# A nanobody against a Chryseobacterium HEAT repeat domain-containing protein

Target sequence: MEYKNYNYKNKSEVIKMLENNQNVIEVIIGAINGIDDQKWLEEICIEYILDEDFGIARTAIYGIGDIARIYNNLMNKKIIQDRFNQVKNEKLKFVIQEVNEDLDIFLK

Starting nanobody (VHH) sequence: EVQLVESGGGLVQPGGSLTLSCAASGFTFSSYYMAWYRQAPGKKRELVAGVNIYGDAAYMDSVKGRFTISRDNAKNSVYLQMNSLRAEDTAVYYCAAIGMRLRPGPHYYWGQGTLVTVSS

Folding the sequences together gives this model.
């Protein structure tokens, strides 16, 4: 099943794929599903919040919400909000609004 | 198909206790954030408590120390133990499952609700 392809457990492999700019959306999703390291996952998503590709940026922004859903916490909240505030694309601002509503749930 | 079925609501005196249960089916329960919401007449639905996939719980301030959320992944169930009940806890209580935004389908699944009435 395609979801098994989105479950990466090896940080070095994820880093190699991201450095080669290969399947970035799939790799972000697979890392969140497969790697239990909250700080590292947050850093991955933060890197892509301001990406020029709409799909990659959306994935990173939603990824922040999904990390909070998993851990009931965000370690890099200030940096994340600063990056969210720099987003200019109106469709991505809607994505950010949805994630901020999710964060009100998960970060209690 | 996804189903969330609440039970355990009823009439109770102030200071009393109730246990709400929610039985889940039709999805991978262990991968979902589970929550209890409530809606009193004339008010918006509000989050009461939530529990992540690891069993870590969060509570709204007004219920901290009185309510306990827990989950049993083997039984696909989530529970809300409500102690020291007050009149302001009167509401319809809804079970919710909150999923990953990064996959297709609804972000929220909802139960039908169970009524809790706290009255003298």
């Amino acid at each position: 099943m395609e979801y098994k392809n989105y479950n990466y457990k090896n940080k070095s492999e994820v880093i190699k794929m991201l450095e080669n700019n290969q399947n970035v959306i799939e790799v972000i999703i697979g890392a969140i599903n497969g790697i239990d390291d909250q700080k590292w996952l947050e850093e991955i998503c933060i890197e892509y919040i301001l990406d020029e590709d709409f799909g990659i940026a959306r994935t990173a922004i939603y990824g922040i919400g999904d990390i909070a859903r998993i851990y009931n916490n965000l370690m890099n909240k200030k940096i994340i909000q600063d990056r969210f505030n720099q987003v200019k694309n109106e469709k991505l601002k809607f994505v950010i609004q949805e994630v901020n509503e999710d964060l009100d749930i998960f970060l209690k | 198909e996804v189903q969330l079925v609440e039970s355990g609501g009823g009439l109770v005196q102030p200071g009393g206790s109730l246990t709400l249960s929610c039985a889940a089916s039709g999805f991978t329960f262990s991968s979902y954030y589970m929550a209890w919401y409530r809606q009193a007449p004339g008010k918006k639905r509000e989050l009461v408590a939530g529990v992540n996939i690891y069993g870590d719980a969060a509570y709204m301030d007004s219920v901290k120390g009185r309510f306990t959320i827990s989950r049993d992944n083997a039984k696909n169930s989530v529970y809300l133990q409500m102690n020291s009940l007050r009149a302001e806890d009167t509401a319809v209580y809804y079970c919710a499952a909150i999923g990953m935004r990064l996959r297709p389908g609804p972000h929220y699944y909802w139960g039908q609700g169970t009524l809790v009435t706290v009255s003298s």

The site on this HEAT repeat domain-containing protein was largely helical. The target offered nonpolar surfaces at I29, Y62, I70, I105 and F106, acidic groups at D66, E98 and D102, a basic side chain at R69, and a loop residue, N72, just beyond one helix. The nanobody engaged the site mainly through CDR3 and CDR2, with further contacts from CDR1 and the framework.

All structures and binding effects described here were computed, and none was measured. Each mutant was compared with the reference, meaning the best design up to that point. Numbering is sequential along each chain and follows no antibody scheme. Residues belong to the binder unless assigned to the target.

## The base of CDR3

The change G99→L placed a branched side chain where glycine had only grazed target D66 and R69. Predicted affinity was far lower than that of the reference, the starting design. No reliable bound arrangement emerged, so the leucine's contacts could not be described. Glycine takes little room and allows backbone angles that other residues resist, and the loop may have needed either property.

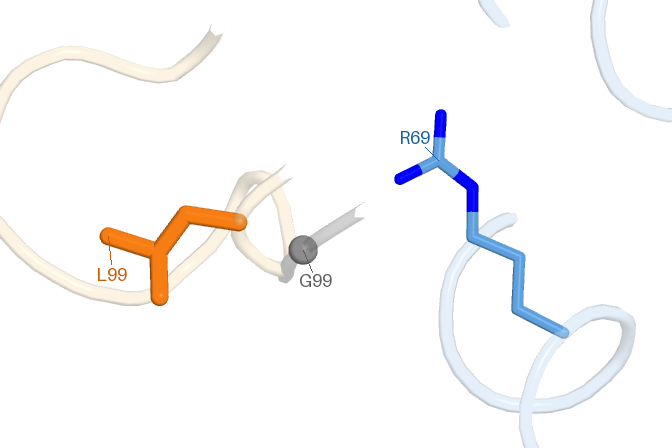
G99→L beside target R69, with the old side chain in gray, the new one in orange and the target in blue. Only one of the repeated predictions is pictured each time, with dashes for its possible hydrogen bonds; the text follows the consensus of the predictions, so the two can differ.

I98→W enlarged the neighboring residue, which had rested against target F106. The prediction placed this mutant below the reference. Tryptophan reached target I105 as well as F106, but the surrounding contacts shifted. S31 and D56 lost their backbone hydrogen bonds to target R69 and N72, respectively, while G99 gained one to target R69, and R101 came close to that same positive side chain. The disturbance and the meeting of like charges probably outweighed the added packing.

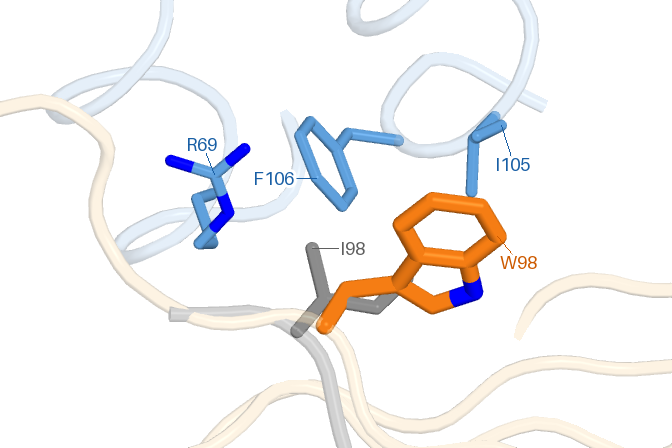
I98→W with target R69, I105 and F106.

## The edge of CDR2 and the acidic patch

A57→P altered a CDR2 residue that made only glancing contact with target N72. Carrying proline, the binder was predicted to bind better, and this mutant became the reference. Proline touched target N72 just as lightly as alanine had, so the contacts did not explain the gain.

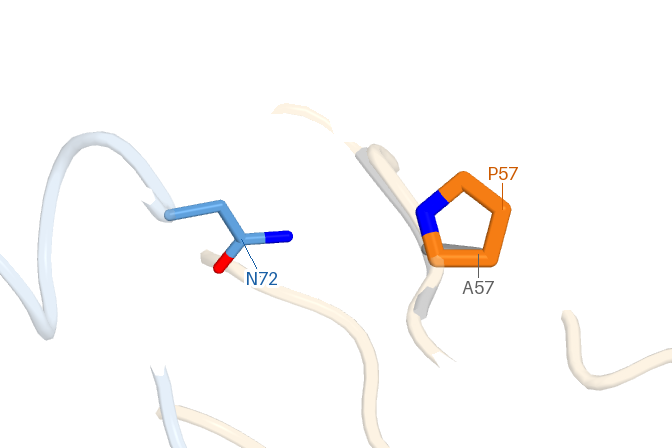
A57→P near target N72.

R101→H replaced a CDR3 arginine that lay against target Y62 and E98, formed salt bridges with target E98 and D102, and bonded through its backbone to target D66. Against the reference, the mutant lost heavily on computed affinity. Histidine kept the packing and the backbone bond, but ordinary hydrogen bonds replaced the salt bridges. Among other shifts, M100 left target I32 and N33. A shorter, mostly neutral side chain was probably a poor substitute for a full positive charge beside these carboxylates.

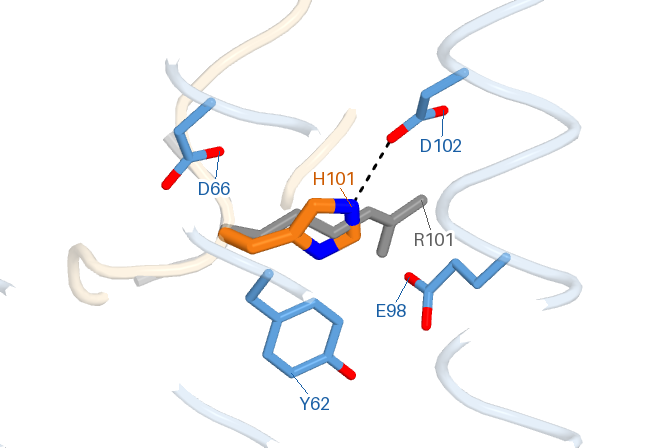
R101→H with target Y62, D66, E98 and D102.

## Around the helix bearing target D66 and R69

S31→Y/Y108→N changed a CDR1 serine whose backbone bonded to target R69, together with a CDR3 tyrosine that brushed target I105. Modelled affinity was lower than that of the reference. Neither new residue held a lasting contact with the target, and target N33 exchanged its packing with M100 for a hydrogen bond with R103. Loss of the backbone bond at position 31 was a plausible cause, although the two changes were not separated.

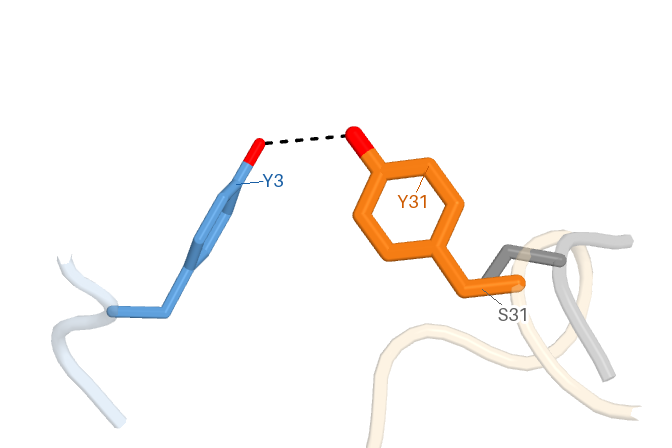
S31→Y with target Y3.

In D56→S/M100→L, the original aspartate had bonded through its backbone to target N72, and the methionine had lain across target I32, N33 and D66. The calculation put this pair far below the reference. Serine preserved the backbone bond, whereas leucine gave up target I32 and N33 and sat against target D66 and R69. A branched, nonpolar group may have fitted badly between those charged residues, but removal of the aspartate could also have mattered.

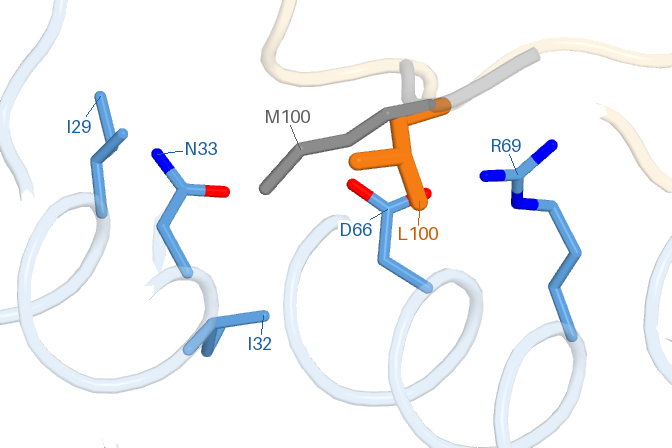
M100→L among target I29, I32, N33, D66 and R69.

Y54→R exchanged a CDR2 tyrosine that leaned on target I70 and Y71. With arginine, the binder improved in predicted binding, and the change joined A57→P in the reference. Arginine retained that packing and formed a salt bridge with target D36. N52 also gained a hydrogen bond to target N72, while M100 withdrew from target I32 and N33. A flexible chain may have suited this spot better than an aromatic ring, and the comparison did not establish how much the charge itself contributed.

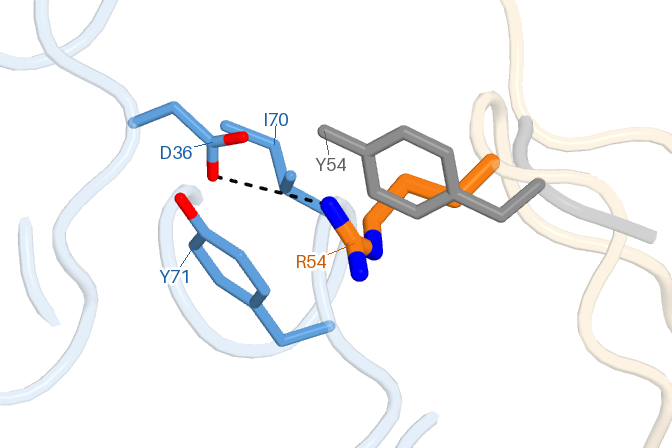
Y54→R with target D36, I70 and Y71.

S31→D/M100→S altered the serine whose backbone bonded to target R69 and the methionine, which by then rested only on target D66. The mutant won on computed affinity, and both changes were carried into the reference. D31 kept the backbone bond. S100 formed a hydrogen bond with target D66, while the backbones of R101 and L102 lost theirs to that residue and I98 moved off target I105. A small side chain may have been easier to accommodate beside the carboxylate, but neither change could be credited alone.

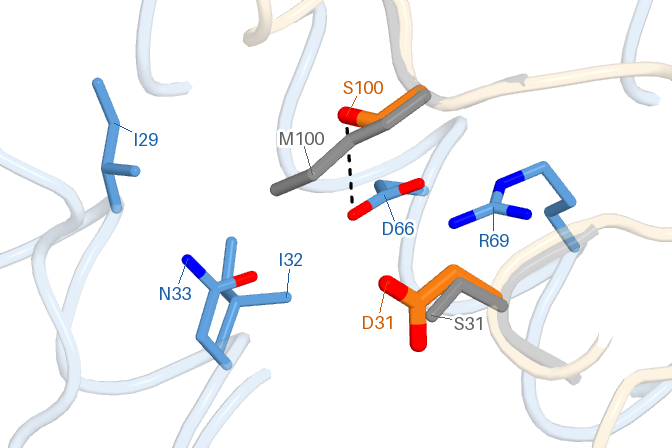
S31→D/M100→S with target I29, I32, N33, D66 and R69.

## The margins near target N72 and I105

P57→V put valine in place of the proline that skimmed target N72. Predicted affinity was similar to that of the reference, which was kept. Valine made equally slight contact, and D56 lost its backbone bond to target N72 at no evident cost. The proline ring therefore seemed dispensable in this background.

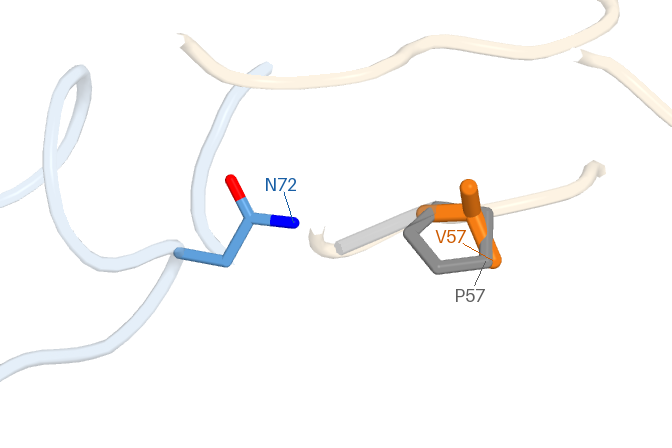
P57→V near target N72.

P57→Q gave the same lightly engaged position a longer, polar side chain. The prediction placed it level with the reference, and proline stayed. Glutamine also did no more than graze target N72. With so little of the residue meeting the target, its polarity probably mattered little.

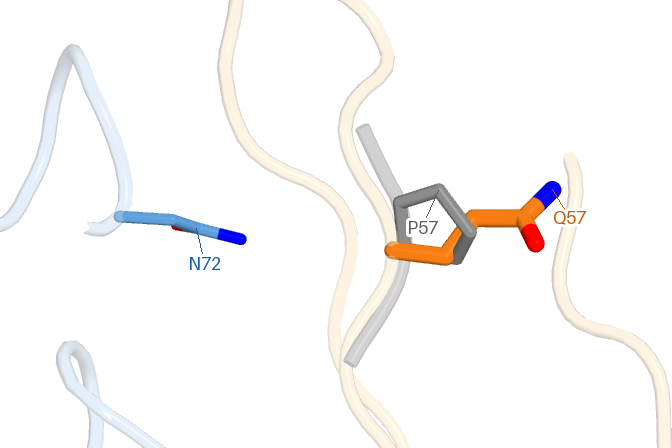
P57→Q near target N72.

Y108→W enlarged the aromatic residue at the fringe of target I105. Carrying tryptophan, the binder was essentially unchanged in modelled binding, and the change was not retained. The larger ring did settle against target I105, which suggested that extra nonpolar contact at this margin was worth little.

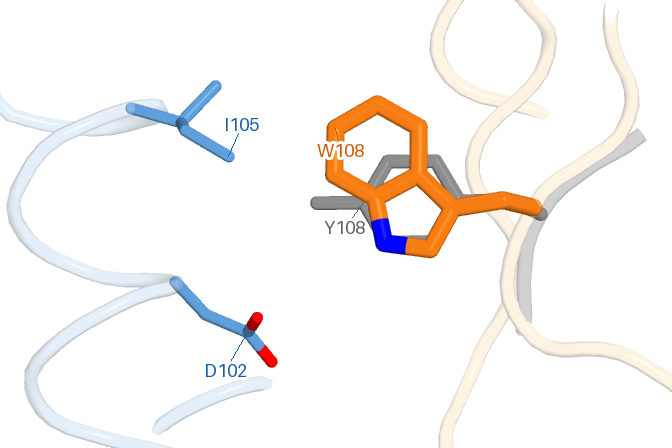
Y108→W with target D102 and I105.

## The loops facing target D66 through N72

D31→E lengthened the acidic residue whose backbone bonded to target R69. The mutant tied with the reference on predicted affinity, so aspartate remained. Glutamate made the same bond, as was reasonable for an interaction that used the main chain and did not depend on side-chain reach.

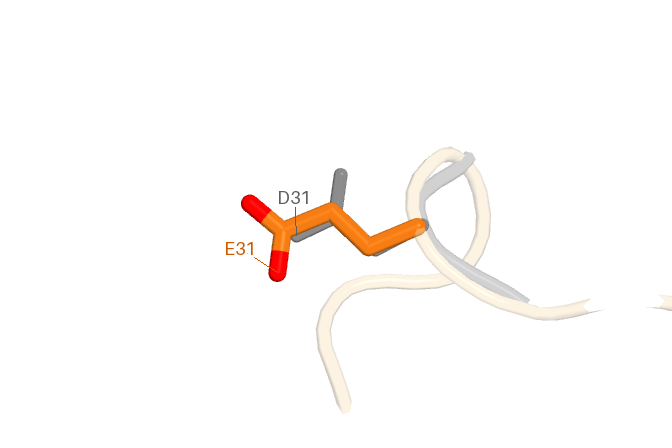
D31→E, with no target residue near enough to be drawn.

D56→S/S100→L replaced the aspartate with its backbone bond to target N72 and the serine that hydrogen-bonded to target D66. Computed affinity was far lower than that of the reference. S56 kept the backbone bond, and leucine again pressed on target D66 and R69. R101 and L102 recovered their backbone bonds to target D66, while N52 lost its hydrogen bond to target N72. This pairing had now fared badly in two backgrounds. Crowding of charged groups by leucine was a likely reason, although leucine was never tried without S56.

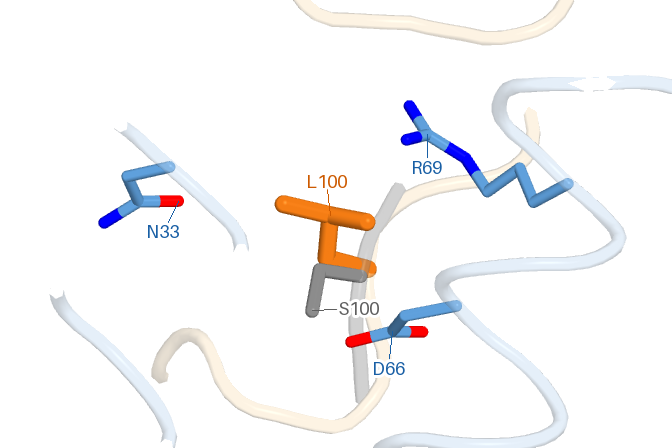
S100→L with target N33, D66 and R69.

Y32→Q removed a CDR1 ring that only just reached target R69. The calculation set the mutant level with the reference, which stood. Glutamine was similarly marginal, and Y108 came to rest on target I105. The ring at position 32 apparently contributed little to the interface.

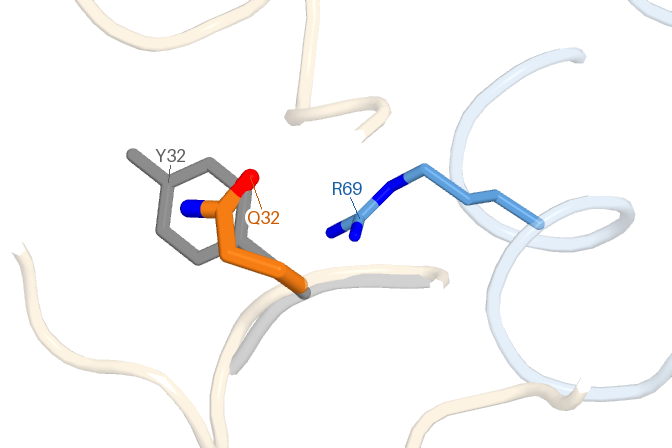
Y32→Q near target R69.

P57→L/S100→A changed the proline at the edge of target N72 and the serine bonded to target D66. With both changes, expected binding was about the same, and neither was adopted. Leucine remained peripheral, while alanine lay against target D66, to which the backbones of R101 and L102 bonded again. N52 lost its packing on target I70, and D56 its backbone bond to target N72. Small size may thus have mattered more than a hydroxyl at position 100, with the backbone able to satisfy the carboxylate instead.

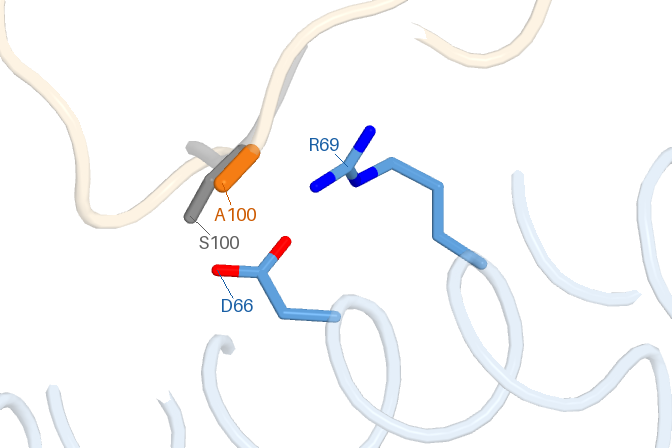
S100→A with target D66 and R69.

D31→Q/Y32→W neutralized the residue whose backbone bonded to target R69 and enlarged its neighbor, which scarcely met that arginine. The pair tied on modelled affinity and was not carried forward. Q31 kept the bond, and W32 stayed marginal. Y108 replaced H107 as a hydrogen-bond partner of target D102, and I98 lost a backbone bond to target R69. A negative charge at position 31 appeared unnecessary, at least in this combination.

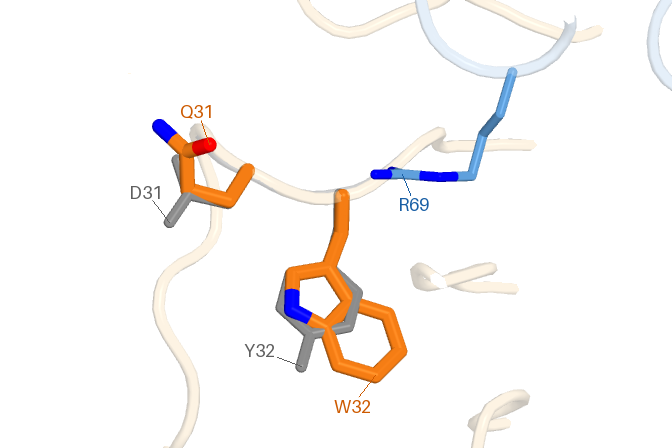
D31→Q/Y32→W beside target R69.

R54→L replaced the arginine that paired with target D36 and lay against target I70 and Y71. Predicted affinity was similar to that of the reference, and arginine was kept. Leucine retained only the packing on target Y71. The salt bridge therefore seemed inessential, and arginine's earlier advantage may have owed as much to the departure of tyrosine as to the arrival of a charge.

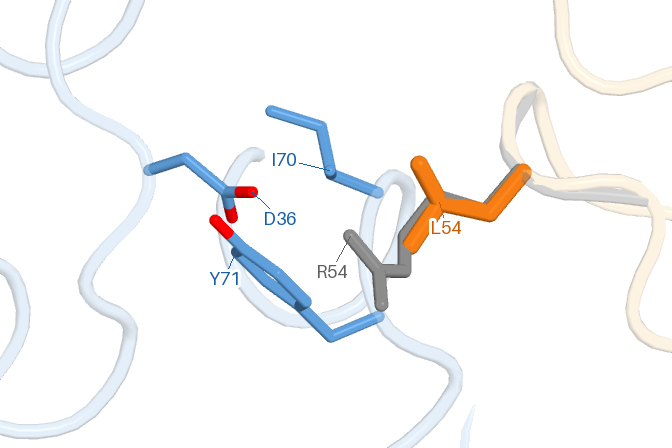
R54→L with target D36, I70 and Y71.

## The interface as a whole

The best design carried S31→D/Y54→R/A57→P/M100→S. It was predicted to bind far better than the starting nanobody, and its interface was modelled with confidence.

Final sequence: EVQLVESGGGLVQPGGSLTLSCAASGFTFSDYYMAWYRQAPGKKRELVAGVNIRGDPAYMDSVKGRFTISRDNAKNSVYLQMNSLRAEDTAVYYCAAIGSRLRPGPHYYWGQGTLVTVSS

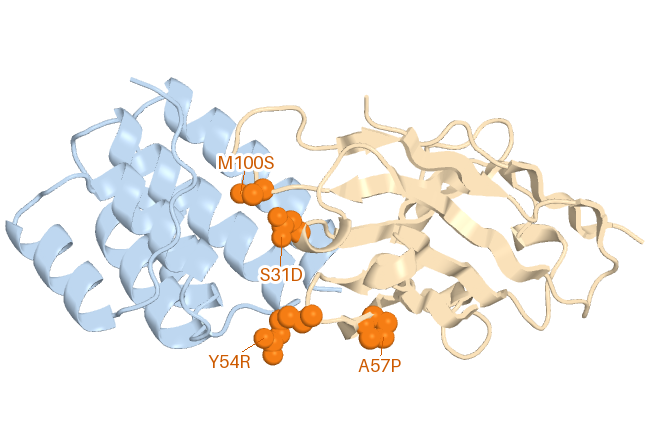
The whole final complex, with the target in pale blue, the binder in pale orange and the side chains that differ from the start as orange spheres.

The predictions favored a binder anchored by CDR3. They preferred arginine to histidine at position 101, facing target E98 and D102, and isoleucine to tryptophan at 98, against target F106. They favored glycine at 99, and the best designs had a small residue, serine or alanine, at 100 beside target D66. Other contacts persisted from start to finish but were never tested by a change, including L102 on target I29, T59 and Y62, Y33 on target R69 and F106, and N52 on target I70 and N72.

Elsewhere the predictions allowed more latitude. Position 54 accepted arginine or leucine against target Y71. Position 31 accepted aspartate, glutamate or glutamine, each of which preserved the backbone bond to target R69. Proline ranked above alanine at 57, although several residues later matched it, and larger rings at 32 and 108 brought no clear benefit. The predictions argued against added bulk at 98 or 99, loss of the arginine at 101, and the pairings of Y31 with N108 and of S56 with L100.